Side-chain preferences of a minibinder against an Alistipes glycosyltransferase

The target is a glycosyltransferase family 2 protein from Alistipes.

Target sequence: MNNPKVTIIIPVYKTEKYLAASVRSAIDQTYGNLEIILVDDGSPDGSPGICDDFAKKYAHVSVIHKPNGGLSSARNAGIQAATGFYTLFLDSDDRLVPNTVELMVAEALSTGADCVIPNSYFKVYEDKEQRHLSRHFESRYFEEDPILFALNIIIQQGRARRATAVLYKSSIIRDNGIEFPDKTISEDFFFNLDYMLRAEKLAMLPPPHLALPETQRQHILLLFRGFLFDHHPYG

Starting minibinder sequence: MLSKYERMERFIRAVLYIVFEIDFGVPISDEDIKELTDFALDPGSTEESYEELLNRKYGGNERMRRANKRIAKVVWERRERLKKR

The two are predicted to dock like this:
């Protein structure tokens, strides 16, 4: 498997100010074998028109227009339409660094991982962007029990339990009926928990300074909201 | 090496901590975790009976009960995977 297809699912609701930059970050990936699915969740602003414009201009971009049902329903609609070997979620007010997908696919193929977790993000507030690196742990899988390792990462980063900018193997999602729950607190956490229980091998991208030359580190950064975990005392 | 009991206990503890202490703001207790772990590993237990136990301990509103249904599902998936080891 040399060039697996990756589906990027972008749920869209009331993000007309940010949407074009988000979609462009997905289109502009250095990884070429992409399917981009915009799921318009009944947006009342200019977002639906922006979705349509991208779908008309780019053959690998498609749009699903649906009645408003919330973030989970939009992501689930994208899952049902996805045809890629891998699936990645991107929120319509976030952006990806240009080589995100390339690096995540390379990590998945080299390690055999069923799931690749990002190592960094930018936060954007006001007129400024600030880089926030995830606290890196040694990128070794917990050989005995991978899900306990993943839970420890989630707990140590505190609030970051997000499904965005994670590379998932699509067959695991579909074959096990994994979906984002509706009307439930912790939607992303339950999705990830369902997924990780069925994944055999998890990976985290190595930190930029350990994996690539200094000049390439700027392209590894992922825009991601808060995948940071607090310490959790297990015993 | 972790025992099957330790693997289930740590799993249940982590999930309850994230869902109840972090997300709901409801404290969990070591006593509840022990009882929930013992119940999950009891051969006579079912996913449904586990959900009922969770609802008795943490089912104060509809949102918590919906979360408990999801917790029972993942605990049962964990249990089945631990049996294969």
């Amino acid at each position: 498997m040399n060039n697996p297809k990756v589906t990027i699912i972008i749920p869209v609701y009331k993000t007309e100010k940010y949407l074009a930059a988000s979609v462009r970050s997905a289109i502009d990936q250095t990884y070429g074998n992409l399917e981009i699915i915009l799921v318009d969740d009944g947006s009342p602003d200019g977002s639906p028109g922006i979705c349509d414009d991208f779908a008309k201009k780019y053959a690998h971009v498609s749009v699903i227009h649906k009645p408003n049902g919330g973030l989970s329903s939009a992501r689930n609609a994208g899952i049902q339409a996805a045809t890629g070997f891998y699936t990645l979620f991107l929120d319509s007010d976030d952006r990806l660094v240009p080589n995100t997908v390339e690096l995540m696919v390379a990590e998945a193929l080299s390690t055999g991982a069923d799931c690749v977790i990002p190592n960094s993000y930018f936060k954007v507030y006001e007129d400024k962007e600030q880089r926030h690196l995830s606290r890196h742990f040694e990128s070794r899988y917990f050989e005995e029990d991978p899900i306990l390792f993943a839970l420890n990462i989630i707990i140590q980063q505190g609030r970051a339990r997000r499904a965005t900018a994670v590379l998932y193997k699509s067959s695991i999602i579909r074959d096990n009926g994994i979906e984002f729950p509706d009307k439930t607190i912790s939607e992303d956490f339950f999705f990830n928990l369902d997924y990780m229980l069925r994944a055999e091998k998890l990976a985290m991208l190595p930190p930029p300074h350990l994996a690539l030359p200094e000049t390439q580190r700027q392209h590894i950064l992922l825009l991601f909201r808060g995948f940071l975990f607090d310490h959790h005392p297990y015993g | 090496m972790l025992s099957k009991y330790e693997r289930m206990e740590r799993f249940i503890r982590a999930v309850l901590y994230i869902v109840f202490e972090i997300d709901f703001g409801v404290p969990i207790s070591d006593e509840d975790i022990k009882e929930l772990t013992d119940f999950a590993l009891d051969p006579g237990s079912t996913e449904e009976s586990y959900e009922e136990l969770l609802n008795r301990k943490y089912g104060g509103n509809e949102r918590m009960r919906r979360a408990n249904k999801r917790i029972a599902k993942v605990v049962w998936e964990r249990r089945e995977r631990l049996k294969k080891r």

All structures and outcomes here come from comparing computed models of the complex, and none is measured.

Trial 1 introduces V19N and E77D into the starting design, the first incumbent, and the variant ranks lower. In the binder's first helix, Asn19 still meets the target's Phe189 and Phe190, but offers an amide to rings that suit hydrocarbon. In the fourth helix, Asp77 keeps the salt bridge to target Arg198 but lies near the like-charged Asp194. Either mismatch could be responsible.

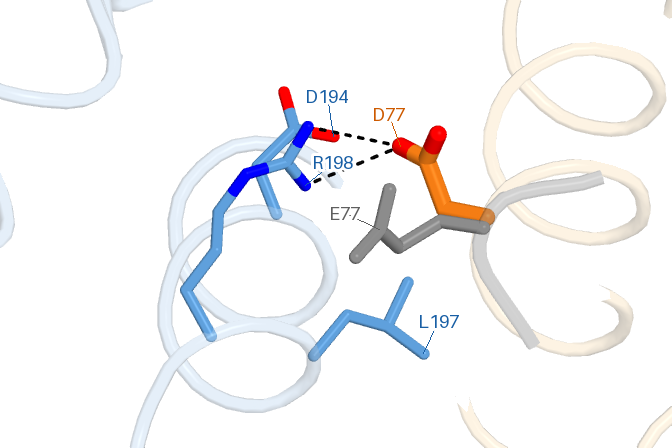
E77D beside target Asp194, Leu197 and Arg198, with the old side chain in gray, the new one in orange and target residues in blue. In every panel, a dashed line is a polar contact in that particular model; the discussion ignores those that don't recur across predictions.

Trial 2 combines I18W with V74F and is predicted to be severely damaging. Trp18 adds target Gly158 to the isoleucine's partners, Ile155, Arg161 and Phe189, while Phe74, in the fourth helix, trades Leu197 for Phe190 and Asp194. Binder residues 11, 14 and 15 all lose hydrophobic contacts, suggesting that the added bulk displaces the first helix.

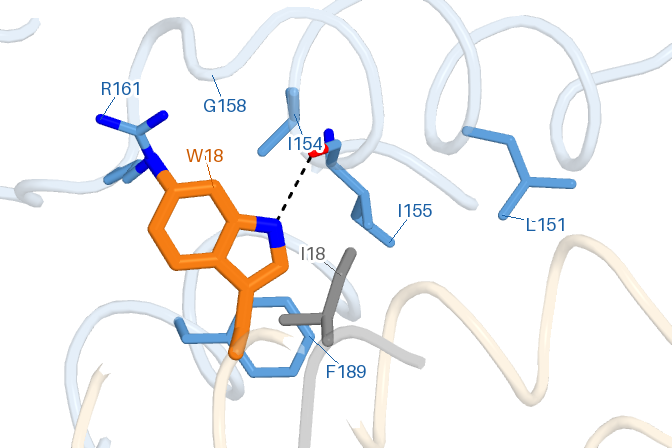
I18W with target Ile155, Gly158, Arg161 and Phe189.

Trial 3, with I18F and I71V, is expected to give a weaker binder. Phe18 additionally reaches target Ile154, and the shorter Val71 stays against target Phe190. No contact is lost, so the cause is unclear, though an aromatic ring may again fit poorly at position 18.

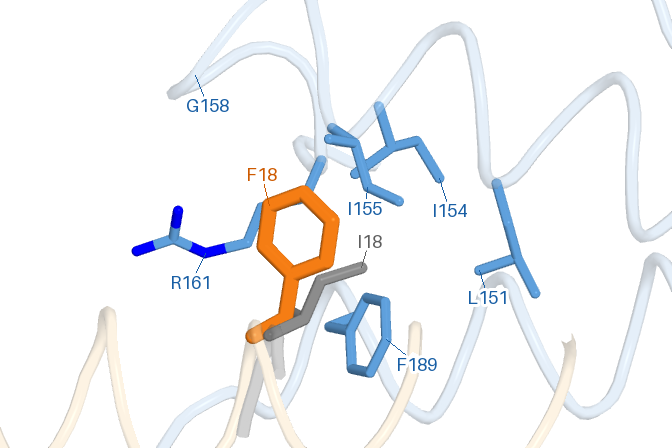
I18F with target Ile154, Ile155, Arg161 and Phe189.

In trial 4, I18V alone ranks higher and becomes the incumbent. Valine retains target Phe189 while giving up Ile155 and Arg161. Fewer contacts do not explain a gain, but removing a methylene group may let the helix settle more comfortably.

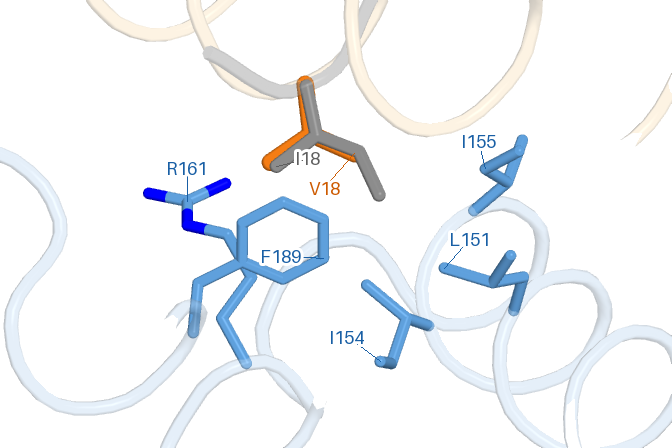
I18V with target Ile155, Arg161 and Phe189.

The V19W and I71R pair of trial 5 is computed to be strongly unfavorable. Val19 and Ile71 both lie against target Phe190, with Val19 also meeting Phe189. Trp19 only grazes target Ile185, Arg71 finds no stable partner, and the binder's Val15 and Phe24 lose packing too. This aromatic patch appears to need compact nonpolar partners.

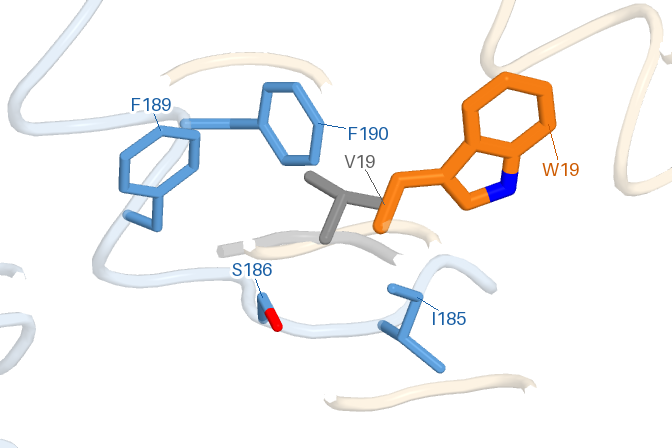
V19W with target Ile185, Phe189 and Phe190.

Trial 6 makes A67L and R70Y in the fourth helix and ranks lower. Leu67 packs against target Ile185 and Phe190, which alanine only brushes. Tyr70 keeps target Pro181 and Phe190 and adds Thr184, but loses the arginine's salt bridge to Asp194, which binder Lys73 takes up. Binder Asp23 also leaves Ile185, possibly through crowding.

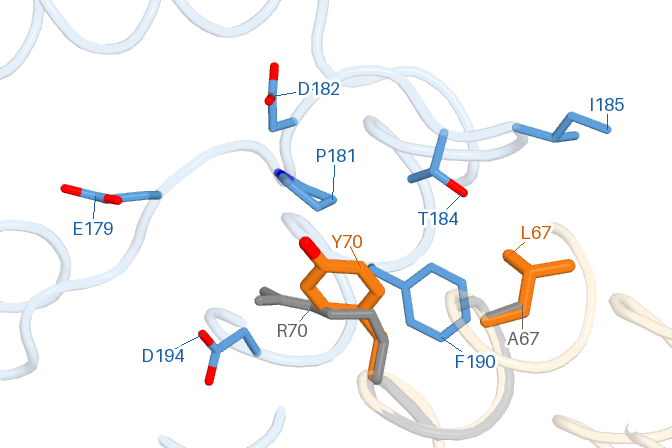
R70Y and A67L with target Pro181, Thr184, Ile185, Phe190 and Asp194.

With V18A and R63L, trial 7 is expected to yield a weaker binder. Ala18 still touches target Phe189, but may be too small to fill the space. Leu63, in the fourth helix, merely skims the target loop from Lys183 to Ile185, so it gains little over an arginine that was scarcely engaged.

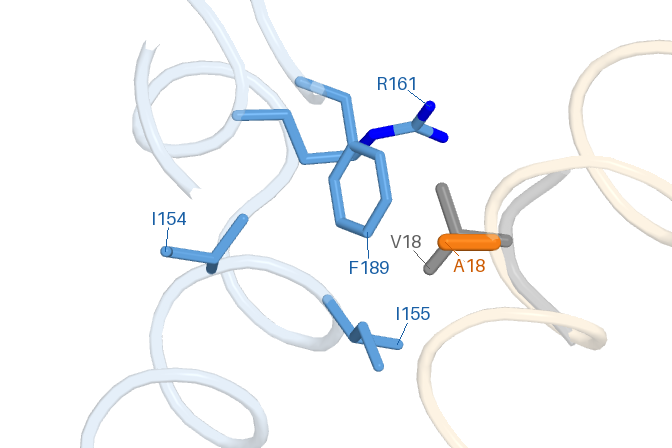
V18A with target Ile154, Ile155, Arg161 and Phe189.

Trial 8 pairs V19L with R70Y and is predicted to be damaging. Leu19 preserves the contacts with target Phe189 and Phe190. Tyr70 hydrogen-bonds to the Phe190 backbone, but the Asp194 salt bridge again passes to binder Lys73, and binder Asp23 again leaves Ile185. The repetition casts suspicion on tyrosine without isolating it.

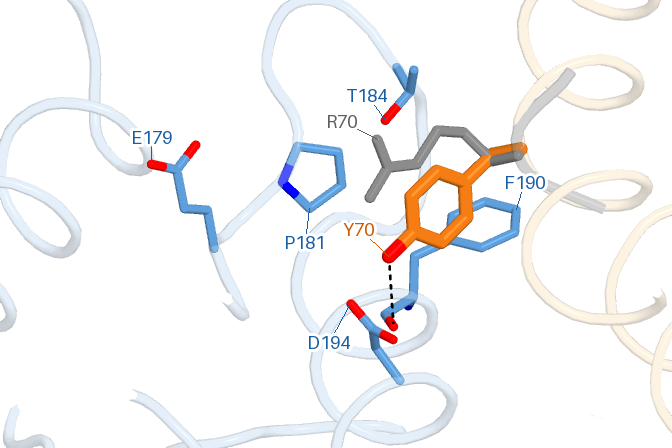
R70Y with target Pro181, Phe190 and Asp194.

V18L and D23N, in trial 9, are computed to be unfavorable. Leu18 extends to target Ile154 and Ile155. Asn23, in the first helix, keeps its hydrogen bond to target Ser186 but, being neutral, forfeits the salt bridge to Arg161. Either the added size or the lost charge could account for the result.

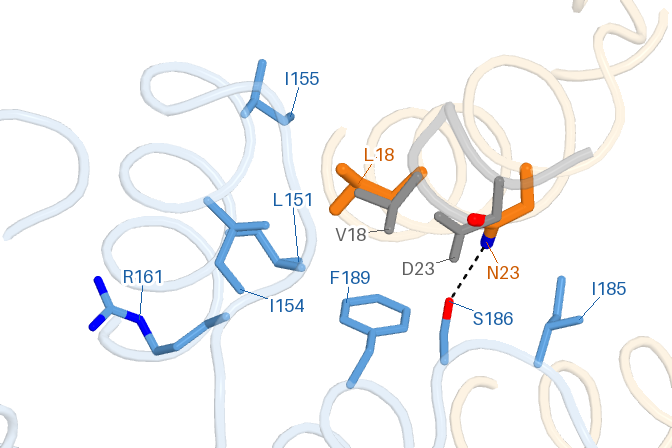
V18L and D23N with target Ile154, Ile155, Arg161, Ser186 and Phe189.

Trial 10 brings R63Q and E77L, is predicted to be advantageous, and supplies the new incumbent. Gln63 hydrogen-bonds to the backbone of target Lys183 and Ile185, a natural role for an amide beside a loop. Leu77 surrenders the salt bridge to target Arg198 but still packs against it and Leu197, and brings no negative charge near Asp194. Binder Lys73 now pairs with Asp194, and binder Arg81 bonds to the Ala199 backbone. Both mutations may contribute.

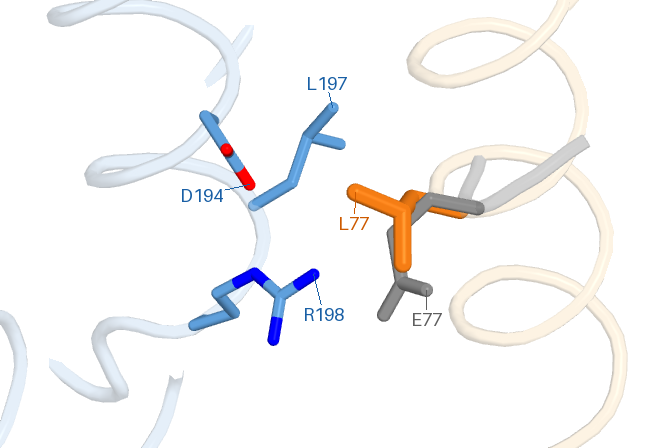
E77L with target Asp194, Leu197 and Arg198.

In trial 11, F11L and D23N are predicted to be tolerated, with no clear gain, and the incumbent stays. In the first helix, Phe11 spans target Ile147, Leu151, Leu193 and Leu197, whereas leucine reaches only Ile147. Asn23 loses target Ile185 but keeps the Ser186 hydrogen bond. Asp23 lacks its Arg161 salt bridge in this incumbent, which may explain why its charge is dispensable here.

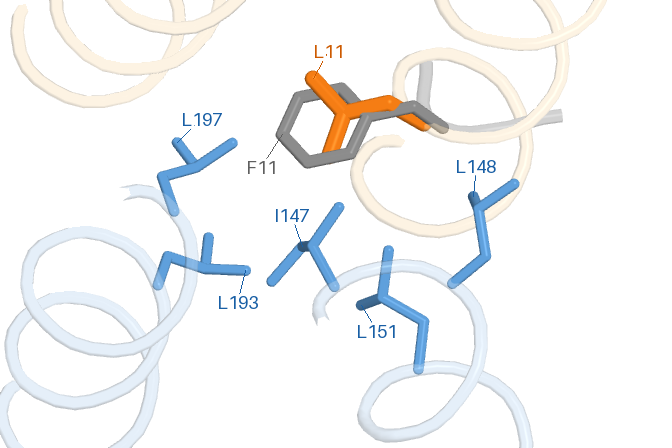
F11L with target Ile147, Leu151, Leu193 and Leu197.

Trial 12, carrying R7K and Q63I, ranks lower. Lys7, in the first helix, touches target Asp145 but lacks the arginine's salt bridges to it and Glu144. Ile63 rests against target Ile185, yet its side chain cannot hydrogen-bond to the loop backbone. Polar interactions thus disappear at both sites.

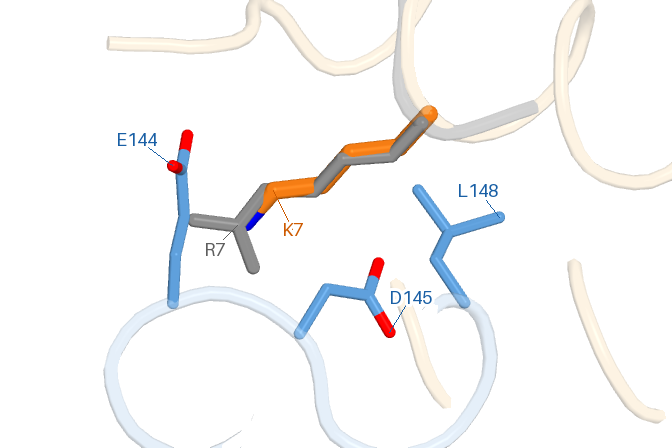
R7K with target Glu144, Asp145 and Leu148.

A14L, tested alone in trial 13, ranks level with the incumbent and is not kept. Leucine adds target Ile155 to the alanine's contact with Leu151. There seems to be room here, but little reward for hydrophobic bulk alone.

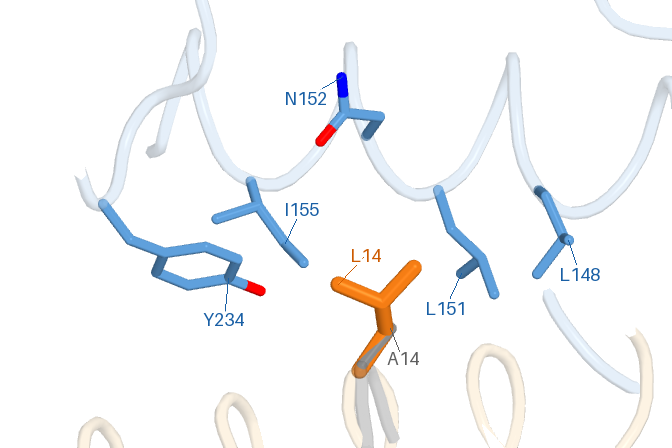
A14L with target Leu151, Asn152 and Ile155.

Trial 14 makes F11V, which is computed to be neutral and is set aside. Valine only brushes target Ile147, Leu148 and Leu151, and the binder's Arg81 exchanges its Ala199 hydrogen bond for a salt bridge to Glu200. As in trial 11, the ring's extensive packing appears surprisingly expendable.

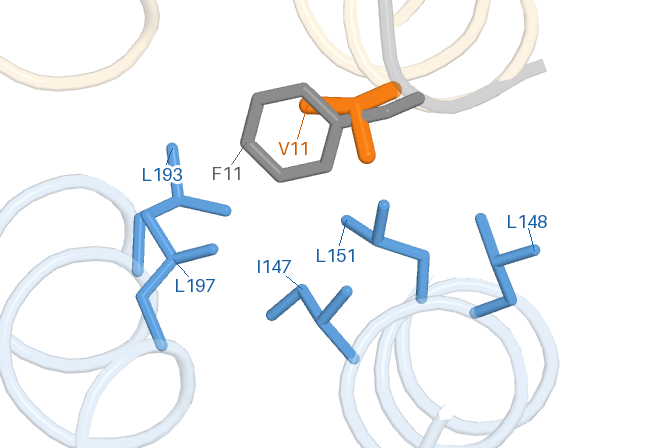
F11V with target Ile147, Leu148, Leu151, Leu193 and Leu197.

In trial 15, R78Y and R81Y are expected to leave binding about as strong, so the incumbent remains. These fourth-helix tyrosines both pack against target Ile147 and Leu197. Tyr78 replaces a salt bridge to Asp145 with a hydrogen bond, and Tyr81 loses the arginine's bonds to the target backbone. New packing may offset these losses and the reduced packing of binder Val15 and Val74.

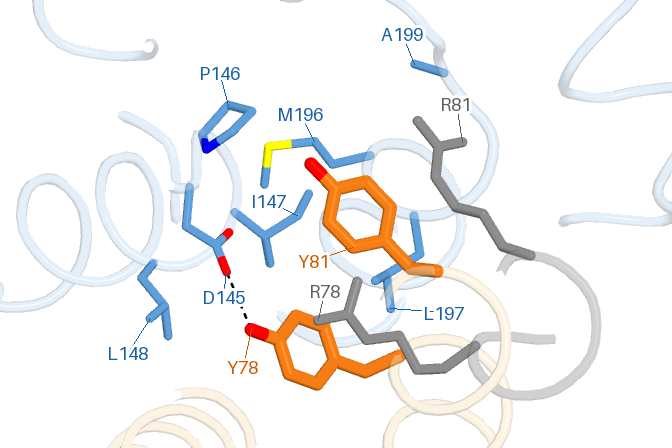
R81Y and R78Y with target Asp145, Ile147, Leu197 and Ala199.

The R7M and Y17F mutations of trial 16 are predicted to be tolerated, without displacing the incumbent. Met7 abandons the salt bridges to target Glu144 and Asp145, while Phe17, in the first helix, meets target Ile155 as tyrosine does. Those salt bridges therefore look dispensable, which points toward Q63I as the likelier cause of the decline in trial 12.

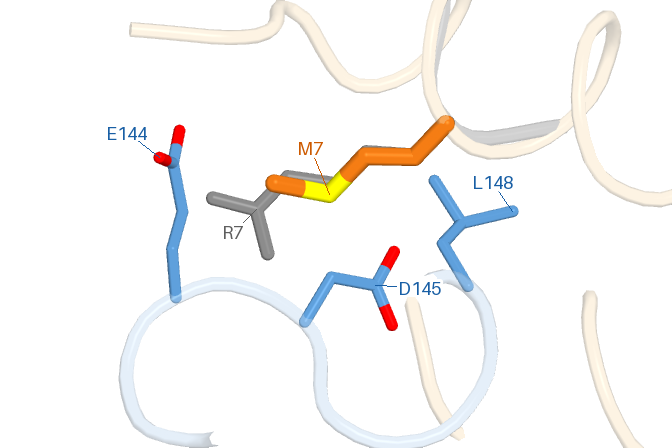
R7M with target Glu144, Asp145 and Leu148.

Trial 17 introduces A14K and R70Q, ranks higher, and becomes the incumbent. Lys14 lays its hydrocarbon stem along target Leu148, Leu151 and Ile155 and hydrogen-bonds to Asn152, a polar contact unavailable to leucine. Gln70 retains target Pro181 and Phe190 and sacrifices no salt bridge, since Arg70 no longer pairs with Asp194. Binder Arg10 also gains a salt bridge to Glu143. Lysine offers the more visible explanation, although neither mutation is tested alone.

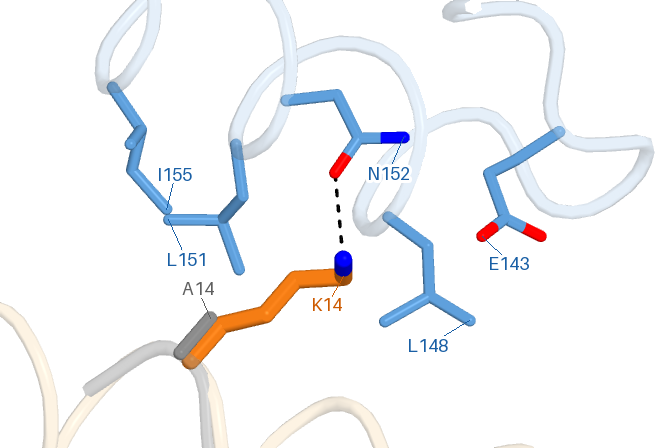
A14K with target Leu148, Leu151, Asn152 and Ile155.

The best design carries A14K, I18V, R63Q, R70Q and E77L. It ranks far higher than the start, and its interface is predicted with confidence.

Final minibinder sequence: MLSKYERMERFIRKVLYVVFEIDFGVPISDEDIKELTDFALDPGSTEESYEELLNRKYGGNEQMRRANKQIAKVVWLRRERLKKR

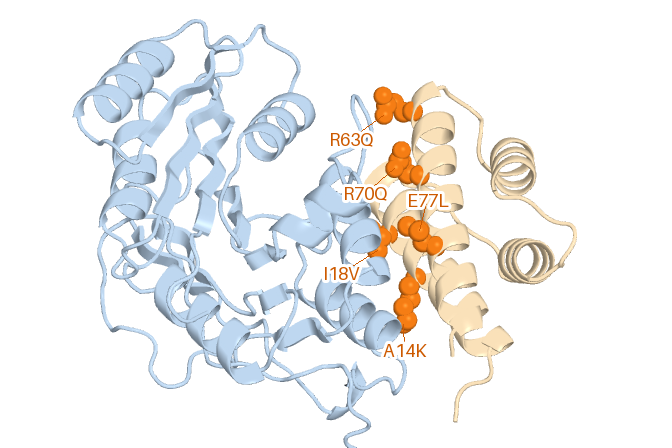
The whole final complex, with the target in pale blue, the binder in pale orange and the side chains that differ from the start as orange spheres.

The predictions favor a binder whose first and fourth helices cover the target's Leu151, Ile155, Phe189, Phe190, Leu193 and Leu197 with modest nonpolar side chains. These are valine at binder positions 15, 18, 19 and 74, isoleucine at 71 and leucine at 77. Valine at 18 is the only improvement shown in isolation, and in the final model it again reaches target Ile155 and Arg161.

Around this core, the favored designs have flexible polar residues: lysine at 14 for target Asn152, glutamine at 63 for the loop backbone at Lys183 and Ile185, and glutamine at 70 against Pro181 and Phe190. Binder Lys73 complements target Asp194, and position 23 keeps a hydrogen bond to Ser186 as either aspartate or asparagine. Positions 7, 11, 17, 78 and 81 accept some substitution despite their contacts.

On the evidence of paired mutations, the predictions disfavor aromatic rings at 18, 19, 70 and 74, alanine or leucine at 18, asparagine or leucine at 19, arginine at 71, aliphatic residues at 63, and aspartate at 77 beside target Asp194. Close fit and well-placed hydrogen bonds appear to matter more to this target than added bulk.